The target is an alpha/beta fold hydrolase from Gammaproteobacteria.

Target sequence: MPLYPEVPPRLKAAERFLKQKGVKTLVIVAHSQGATMSSYYLSRNTNDIQGFVAIGMGATQKDSDVNSSISLKTINIPVLDLYGTDDLPGVLETAELRKQAAAHNPQYSQKVIQGANHFFDEMNDELVVAVADWSQQF

Starting nanobody, numbered sequentially along the chain: EVQLVESGGGLVQAGESLRLSCAASGSITDDDGFGWYRQPPGKQREGVAAIVSEDLTSYAESVKGRFAISKANAKNTVYLQMNSLRPEDTAVYYCKVWNEYDSYWGQGTQVTVSS

A model of the two together, with the target as the first chain:
């Protein structure tokens, strides 16, 4: 069960609004627990999302319903799994779990930014460049 | 506040097996993750295996199919079963425990595999 049951309906509503306005390409960019919940949404809901950027996403939950390493197994859109070498243990220690969960997805990419912490303090430009470079495929 | 004690290391011949144990004490919960790391002579420490739950484990490519990580939650103990050992598996093996915010290392146990 997701920790925030209101998140999937709100994401669906936002997706519908933007598509009704003629937007063709939607990418979710989410941080930390927001990325975990976004991966849950993408894995468990019909959607028309073209890409997913997870920043500082961990996979530490024992409850498999919300664990991003379970969600990633059924996500087939382009994914950028982005974190820094100085991120929290929950992100660092589960990076291989997340990569192996996404092994079926040839459009999954895991990127590590040297020196960045969980919030990318003093490394905002590096974060923006990484996301922008990845987004060129759209 | 968290202590990890590795055991089970030693000298073995290539092709033999060893089982490492890591007993955890202190402020440990059932929600904590565990990993095994190793430092070969003259090289950097590298990840070997990690476990979040019985269904959520990962392994370095060099040990897949030969090593297995497991956890006995009632004992706060994690194991590394090492089969078909090779000389290149020679290293100090470290246990690590983590949650989202904190991690703690064990002191290490030596594994030496002779040809």
């Amino acid at each position: 069960m997701p920790l925030y049951p209101e998140v999937p309906p709100r994401l669906k509503a936002a997706e519908r609004f933007l598509k009704q306005k003629g937007v063709k390409t939607l990418v979710i960019v989410a941080h930390s627990q927001g990325a975990t919940m976004s991966s849950y949404y993408l894995s468990r809901n019909t959607n028309d999302i073209q890409g997913f950027v997870a920043i500082g996403m961990g996979a530490t939950q024992k409850d498999s319903d919300v664990n991003s390493s379970i969600s990633l197994k059924t996500i087939n859109i382009p994914v950028l799994d982005l974190y820094g070498t100085d991120d929290l243990p929950g992100v660092l220690e589960t990076a291989e779990l997340r990569k192996q969960a996404a092994a079926h997805n040839p459009q999954y990419s895991q990127k590590v930014i040297q020196g960045a912490n969980h919030f990318f303090d003093e490394m905002n430009d590096e974060l923006v460049v990484a996301v922008a470079d990845w987004s060129q495929q759209f | 506040e968290v202590q990890l004690v590795e055991s089970g290391g030693g000298l073995v011949q290539a092709g033999e097996s060893l089982r490492l144990s890591c007993a955890a004490s202190g402020s440990i919960t059932d929600d904590d993750g565990f990993g095994w790391y190793r430092q070969p002579p003259g090289k950097q420490r590298e990840g070997v295996a990690a476990i979040v739950s019985e269904d959520l484990t990962s392994y370095a490519e060099s040990v897949k199919g030969r090593f297995a990580i497991s956890k006995a939650n009632a004992k706060n103990t994690v194991y590394l079963q090492m089969n078909s050992l090779r000389p290149e598996d020679t290293a100090v093996y470290y246990c690590k425990v983590w949650n989202e915010y904190d991690s703690y290392w064990g002191q290490g146990t030596q594994v030496t595999v002779s040809s």

All structures and binding outcomes described here are computed predictions, and none has been measured.

## Variant 1: positions 56, 58 and 98

The first variant of the binder is Leu56→Val + Ser58→Ala + Trp98→Phe. In CDR2, Leu56 lies against the target's Asn67, Ile70 and Leu97, and Ser58 against its Glu96 and Leu97. In CDR3, Trp98 rests on target Glu93.

Predicted affinity is higher, and all three mutations are carried forward. Val56 gives up target Asn67, but Ala58 adds target Gln100, Phe98 adds target Thr60 and Thr94, and binder Ala50 reaches target Leu97. Smaller side chains may let the binder settle closer to the target's helices, although no single mutation can be credited.

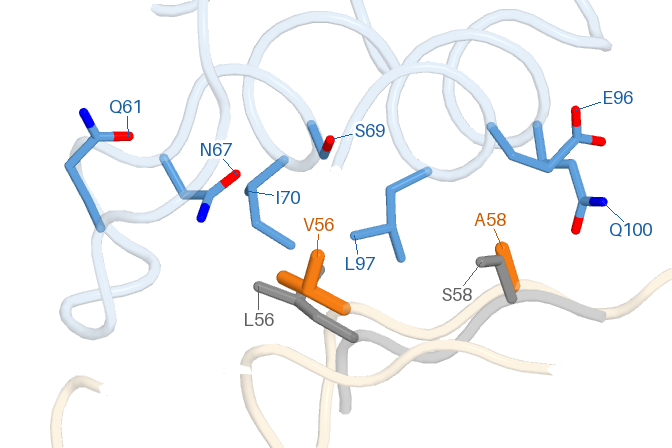
Leu56→Val + Ser58→Ala, with old side chains in gray, new ones in orange, and target residues including Ile70, Leu97 and Gln100 in blue. Throughout, dashed lines are the polar contacts of just the one model drawn; the text goes by what most predictions agree on, which may be fewer bonds.

## Variant 2: positions 99 and 102

Asn99→Phe + Asp102→Val alters CDR3, where Asn99 shares a backbone hydrogen bond with target Gly90 and Asp102 grazes target Pro89.

The pair is predicted to weaken binding and is dropped. Both contacts persist, so the new hydrophobic side chains probably replace well-solvated groups without finding anything to pack against.

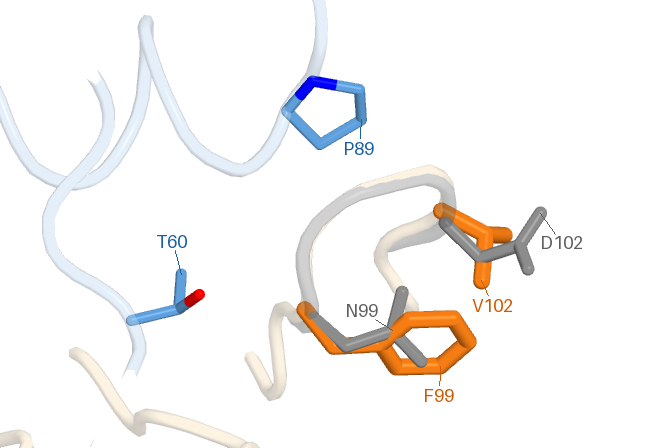
Asn99→Phe + Asp102→Val, with target Thr60 and Pro89.

## Variant 3: positions 31, 59 and 98

Asp31→His + Tyr59→Leu + Phe98→Ser spans all three CDRs. Asp31 contacts target Lys62, the Tyr59 backbone hydrogen-bonds to target Gln100, and Phe98 covers target Thr60, Glu93 and Thr94.

Predicted affinity is far lower than for variant 1, and no reliable bound pose emerges. Losing the Phe98 ring is a plausible cause, but the other mutations may contribute.

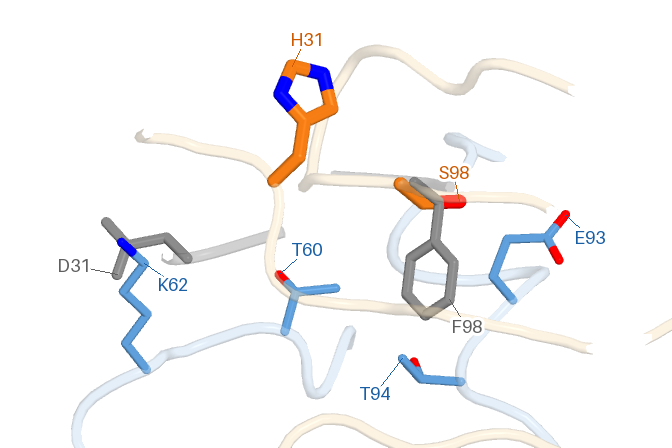
Phe98→Ser + Asp31→His, with target Thr60, Lys62, Glu93 and Thr94.

## Variant 4: position 58

Ala58→Val adds two methyl groups to a residue that meets the target's Glu96, Leu97 and Gln100.

This is predicted to be highly damaging. Val58 keeps only Glu96. Binder Val52 gains target Leu97, but binder Ala50, Val56 and Phe98 lose target Leu97, Ile70 and Thr60, respectively. Such scattered losses suggest that the branched side chain props the binder away from the helix.

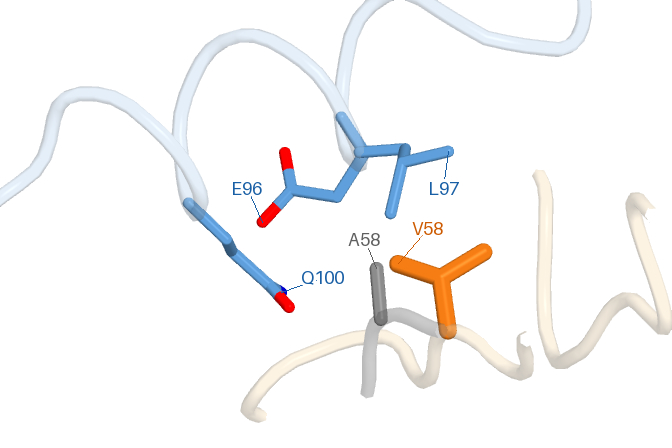
Ala58→Val beside target Glu96, Leu97 and Gln100.

## Variant 5: positions 54 and 58

Glu54→Asp + Ala58→Thr changes a residue with no consistent target contact, along with the same helix-facing alanine.

The variant has lower predicted affinity and is discarded. Thr58 retains target Glu96 and Leu97 and hydrogen-bonds to target Gln100, while binder Ala50 loses target Leu97 and Phe98 loses target Thr94. Threonine is branched like valine and may crowd the site similarly, with its hydrogen bond perhaps repaying part of the cost.

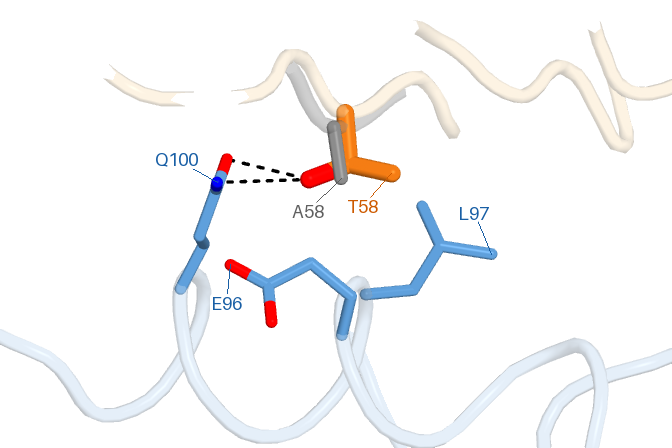
Ala58→Thr beside target Glu96, Leu97 and Gln100.

## Variant 6: position 56

Val56→Phe puts an aromatic ring where valine touches the target's Ile70 and Leu97.

The mutation is predicted to weaken binding greatly, so valine stays. Phe56 contacts target Asn67 and Ile70 but not Leu97. Target Leu97 also trades binder Ala50 for Val52, and Ala58 loses target Gln100. The ring seems too large to preserve the fit of CDR2.

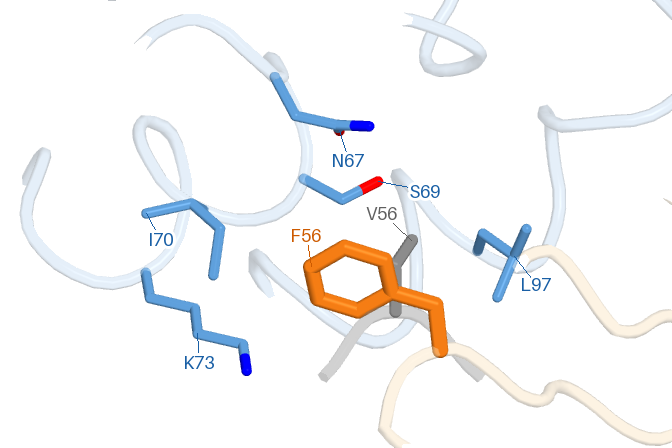
Val56→Phe among target Asn67, Ser69, Ile70, Lys73 and Leu97.

## Variant 7: positions 31, 55 and 96

Next comes Asp31→Glu + Asp55→Asn + Lys96→Arg. Asp31 sits against target Lys62, Asp55 has a backbone hydrogen bond to target Lys73, and Lys96 forms a salt bridge with target Glu93.

Together they are predicted to be damaging, and none is kept. Arg96 preserves the salt bridge and Val56 gains target Asn67, but Glu31 only skims Lys62, and Asn55 exchanges its hydrogen bond for faint contact with target Ser64 and Ile70. Those looser contacts might explain the result, though the three effects cannot be separated.

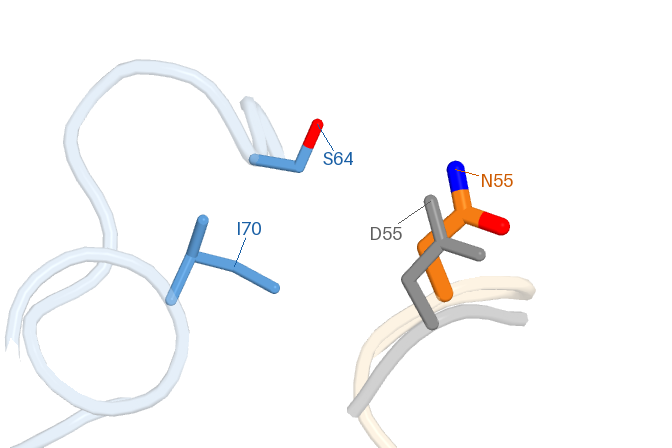
Asp55→Asn near target Ser64 and Ile70.

## Variant 8: positions 57 and 99

Thr57→Phe + Asn99→Arg enlarges two residues. Thr57 lightly brushes target Leu97 and Gln100, and Asn99 bonds backbone to backbone with target Gly90.

Predicted affinity falls far below that of variant 1. The binder cannot be placed with confidence, so there are no contacts to show which mutation is responsible.

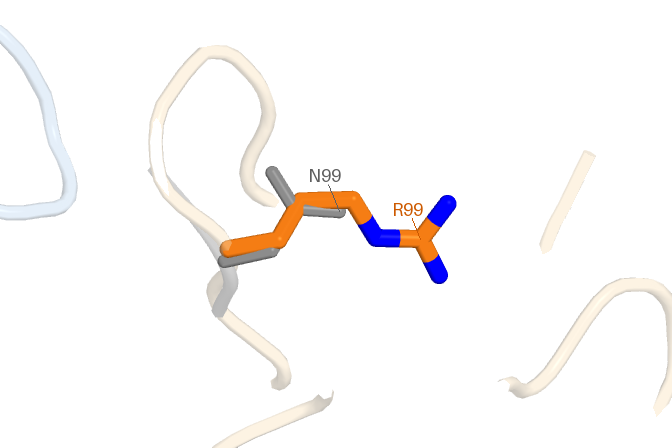
Asn99→Arg, with no target residue near enough to draw.

## Variant 9: position 101

Tyr101→Met replaces a ring resting on target Leu88 with a flexible, nonpolar chain.

The swap is predicted to be tolerated, without a gain, and tyrosine is retained. Met101 also lies against Leu88, suggesting that this contact needs neither the ring nor its hydroxyl.

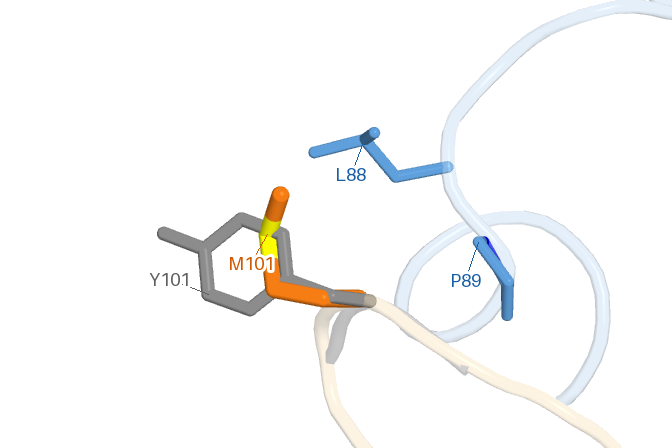
Tyr101→Met next to target Leu88 and Pro89.

## Variant 10: positions 57, 59 and 103

This variant is Thr57→Asn + Tyr59→Ile + Ser103→Ala. Thr57 has marginal contact with target Leu97 and Gln100, as Ser103 does with target Pro89, while Tyr59 makes its backbone hydrogen bond to target Gln100.

Predicted affinity is essentially unchanged, leaving variant 1 the best design so far. Ile59 keeps the bond, as expected of a main-chain interaction, and Asn57 stays peripheral. Ala103 packs against Pro89 and Val56 gains target Asn67, while Ala58 loses target Gln100, so small effects may cancel.

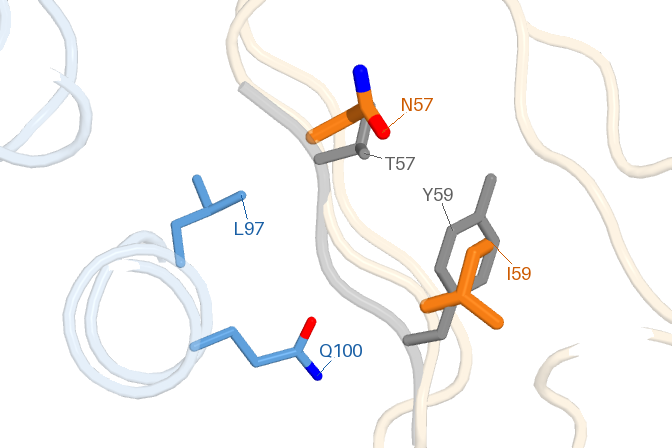
Tyr59→Ile + Thr57→Asn, with target Leu97 and Gln100.

## Variant 11: position 55

Asp55→Leu removes the charge from the residue whose backbone bonds to target Lys73.

Binding is predicted to weaken, and the mutation is dropped. The hydrogen bond survives, so the contacts do not explain the loss. Leucine may simply be poorly suited to a partly exposed position near a lysine.

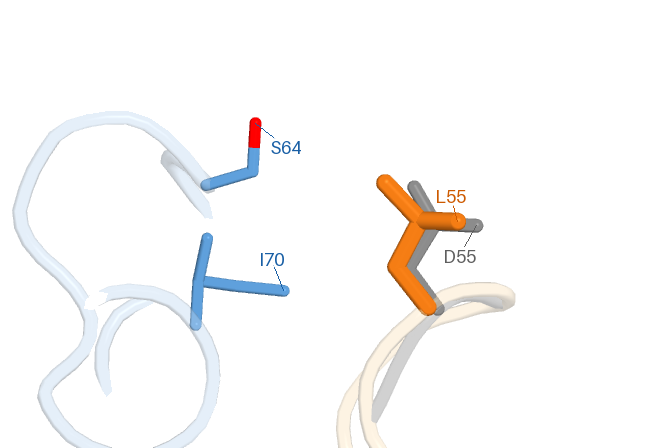
Asp55→Leu near target Ser64 and Ile70.

## Variant 12: positions 30, 52 and 59

Asp30→Ser + Val52→Arg + Tyr59→Leu involves three kinds of contact: Asp30's salt bridge with target Lys62, Val52's packing against target Thr60, and Tyr59's backbone bond to target Gln100.

The combination is predicted to be severely damaging and yields no trustworthy complex. Arg52 is a reasonable suspect, since it brings bulk and positive charge near target Lys62, but it is not tested alone.

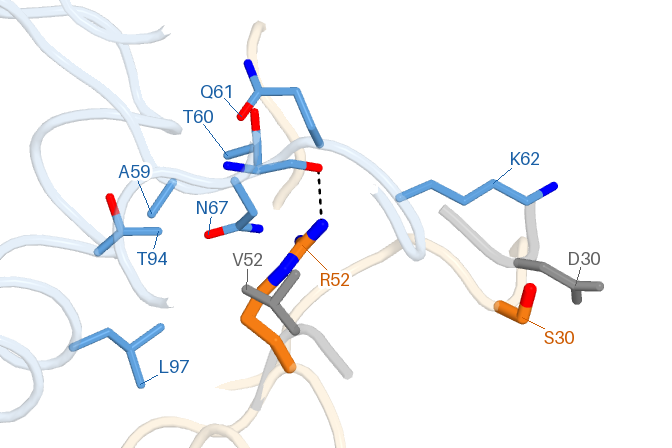
Val52→Arg + Asp30→Ser, with target residues including Thr60, Lys62 and Leu97.

## Variant 13: position 52

Val52→Leu adds one carbon to the side chain that meets target Thr60.

Predicted affinity is much lower, so valine remains. Leu52 leaves Thr60 and contacts target Leu97 instead. Since both side chains are hydrophobic, size and shape probably decide the fit here.

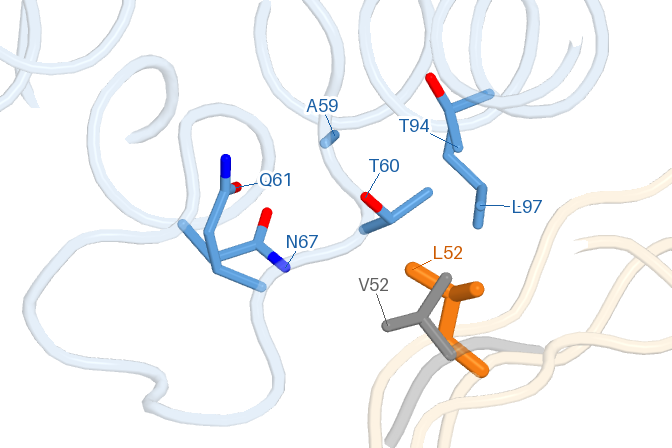
Val52→Leu among target residues including Thr60, Thr94 and Leu97.

## Variant 14: positions 30 and 100

Asp30→Ser + Glu100→Trp replaces two acidic residues. Asp30 pairs with target Lys62, and Glu100 engages the target only through a backbone hydrogen bond with its Gly90.

The pair is predicted to strengthen binding and becomes the best design so far. Trp100 keeps that bond and packs against the target's Gly58, Leu88, Gly90, Val91 and His118. Ser30 has no steady contact, and Tyr101 loses its packing against target Leu88. The broad indole ring likely outweighs these losses by covering surface that glutamate left unused.

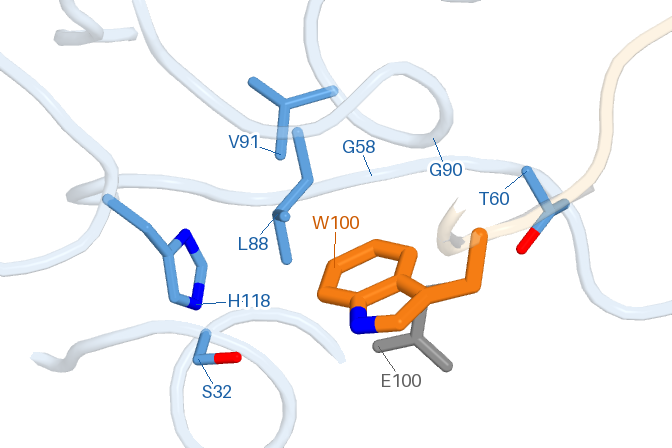
Glu100→Trp, with target residues including Gly58, Leu88, Gly90, Val91 and His118.

## Variant 15: position 55

Asp55→Asn now appears alone. In the best design so far, Asp55 only grazes the target's Ser64, Ile70 and Lys73.

The mutation is predicted to be neutral and is not adopted. Asn55 stays in faint contact with Ile70 and Lys73. Taken with the leucine result, this suggests that a small polar residue matters more here than a charge.

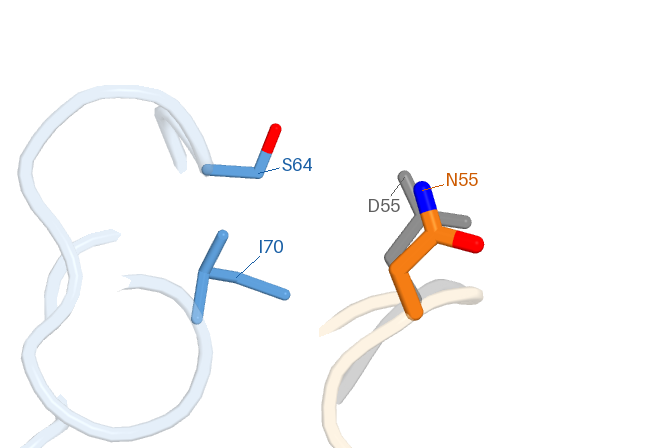
Asp55→Asn, with target Ser64 and Ile70.

## Variant 16: positions 57 and 100

Thr57→Ile + Trp100→Ile changes a residue that just reaches target Leu97, along with the tryptophan lying against target Leu88, Val91, His118 and nearby glycines.

Predicted affinity is lower than for variant 14. Ile100 holds only the backbone bond to target Gly90, and Ile57 remains marginal. Tyr101 regains target Leu88, but Ala50 and Ala58 lose target Leu97 and Gln100, respectively. This supports a role for the indole, although Ile57 may also disturb CDR2.

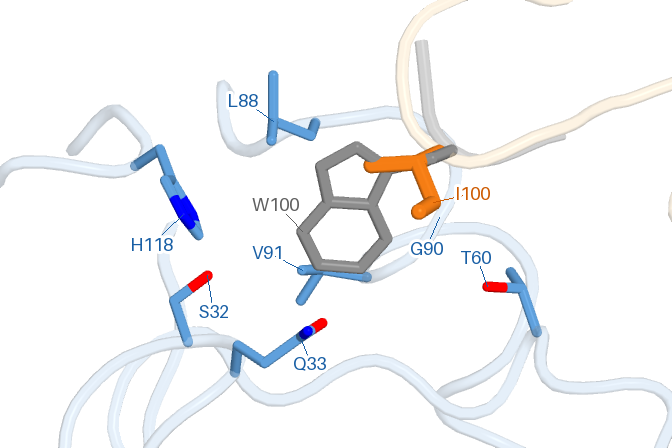
Trp100→Ile, with target residues including Leu88, Gly90, Val91 and His118.

## Variant 17: position 31

Asp31→Leu replaces a CDR1 residue that now forms a salt bridge with target Lys62.

The mutation is predicted to be advantageous and is carried forward. Leu31 engages Lys62 through a backbone hydrogen bond instead. Binder Asp32, Val52 and Val56 gain target Thr60, Lys62 and Ser69, respectively, while Phe98 loses target Thr60. The benefit seems to come from the loops resettling, since the leucine side chain itself packs against no target residue.

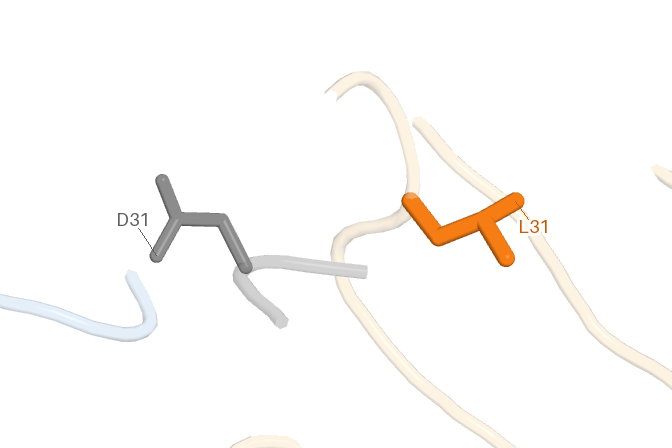
Asp31→Leu, with the previous binder overlaid on the new pose and no target residue near enough to draw.

## Variant 18: positions 50, 98 and 101

Ala50→Asp + Phe98→Leu + Tyr101→Leu alters CDR2 and CDR3. Ala50 contacts target Leu97, Phe98 lies on target Glu93 and Thr94, and Tyr101 skims target Leu88 and Pro89.

Compared with variant 17, binding is predicted to weaken sharply, and no dependable pose is found. A charge pressed against Leu97 could be costly, as could losing the Phe98 ring, but neither effect is isolated.

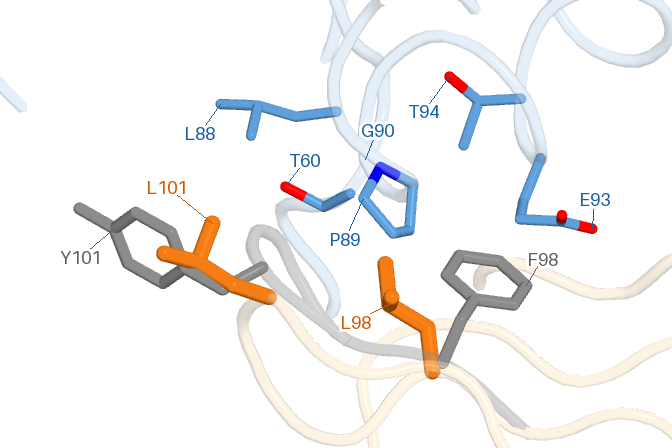
Phe98→Leu + Tyr101→Leu overlaid on the earlier design's pose, with target residues including Leu88, Pro89, Glu93 and Thr94.

## The resulting design

Variant 17 is the best overall, with far higher predicted affinity than the starting nanobody. It carries Asp30→Ser + Asp31→Leu + Leu56→Val + Ser58→Ala + Trp98→Phe + Glu100→Trp, and its interface is modelled with confidence.

Final sequence: EVQLVESGGGLVQAGESLRLSCAASGSITSLDGFGWYRQPPGKQREGVAAIVSEDVTAYAESVKGRFAISKANAKNTVYLQMNSLRPEDTAVYYCKVFNWYDSYWGQGTQVTVSS

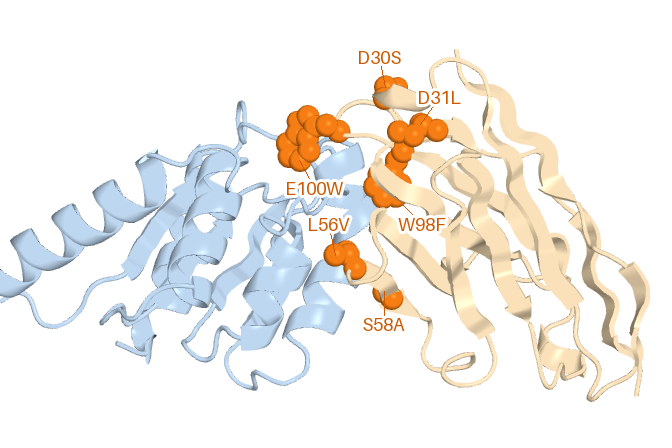
The final complex, with the target in pale blue, the binder in pale orange, and side chains that differ from the start as orange spheres.

Against the target's Thr60, Ile70 and Leu97, the predictions favor compact, nonpolar CDR2 side chains: Ala50, Val52, Val56 and Ala58. In CDR3 they favor aromatic rings, with Phe98 on target Glu93 and Thr94 and Trp100 across target Leu88, Val91 and His118, though neither position is mutated alone.

Polar contacts complete the modelled interface. Binder Tyr37 and Lys96 hold target Glu93, Asp32 pairs with target Lys62, and the binder's backbone at positions 31, 55, 59 and 100 bonds to target Lys62, Lys73, Gln100 and Gly90, respectively. Leucine is preferred to aspartate at binder position 31, position 55 suits a small polar residue, and position 101 tolerates methionine in the design where it is tried.

The predictions argue most clearly against added bulk at binder positions 52, 56 and 58. More tentatively, they also disfavor a charge at 50 or 52 and the loss of the rings at 98 and 100.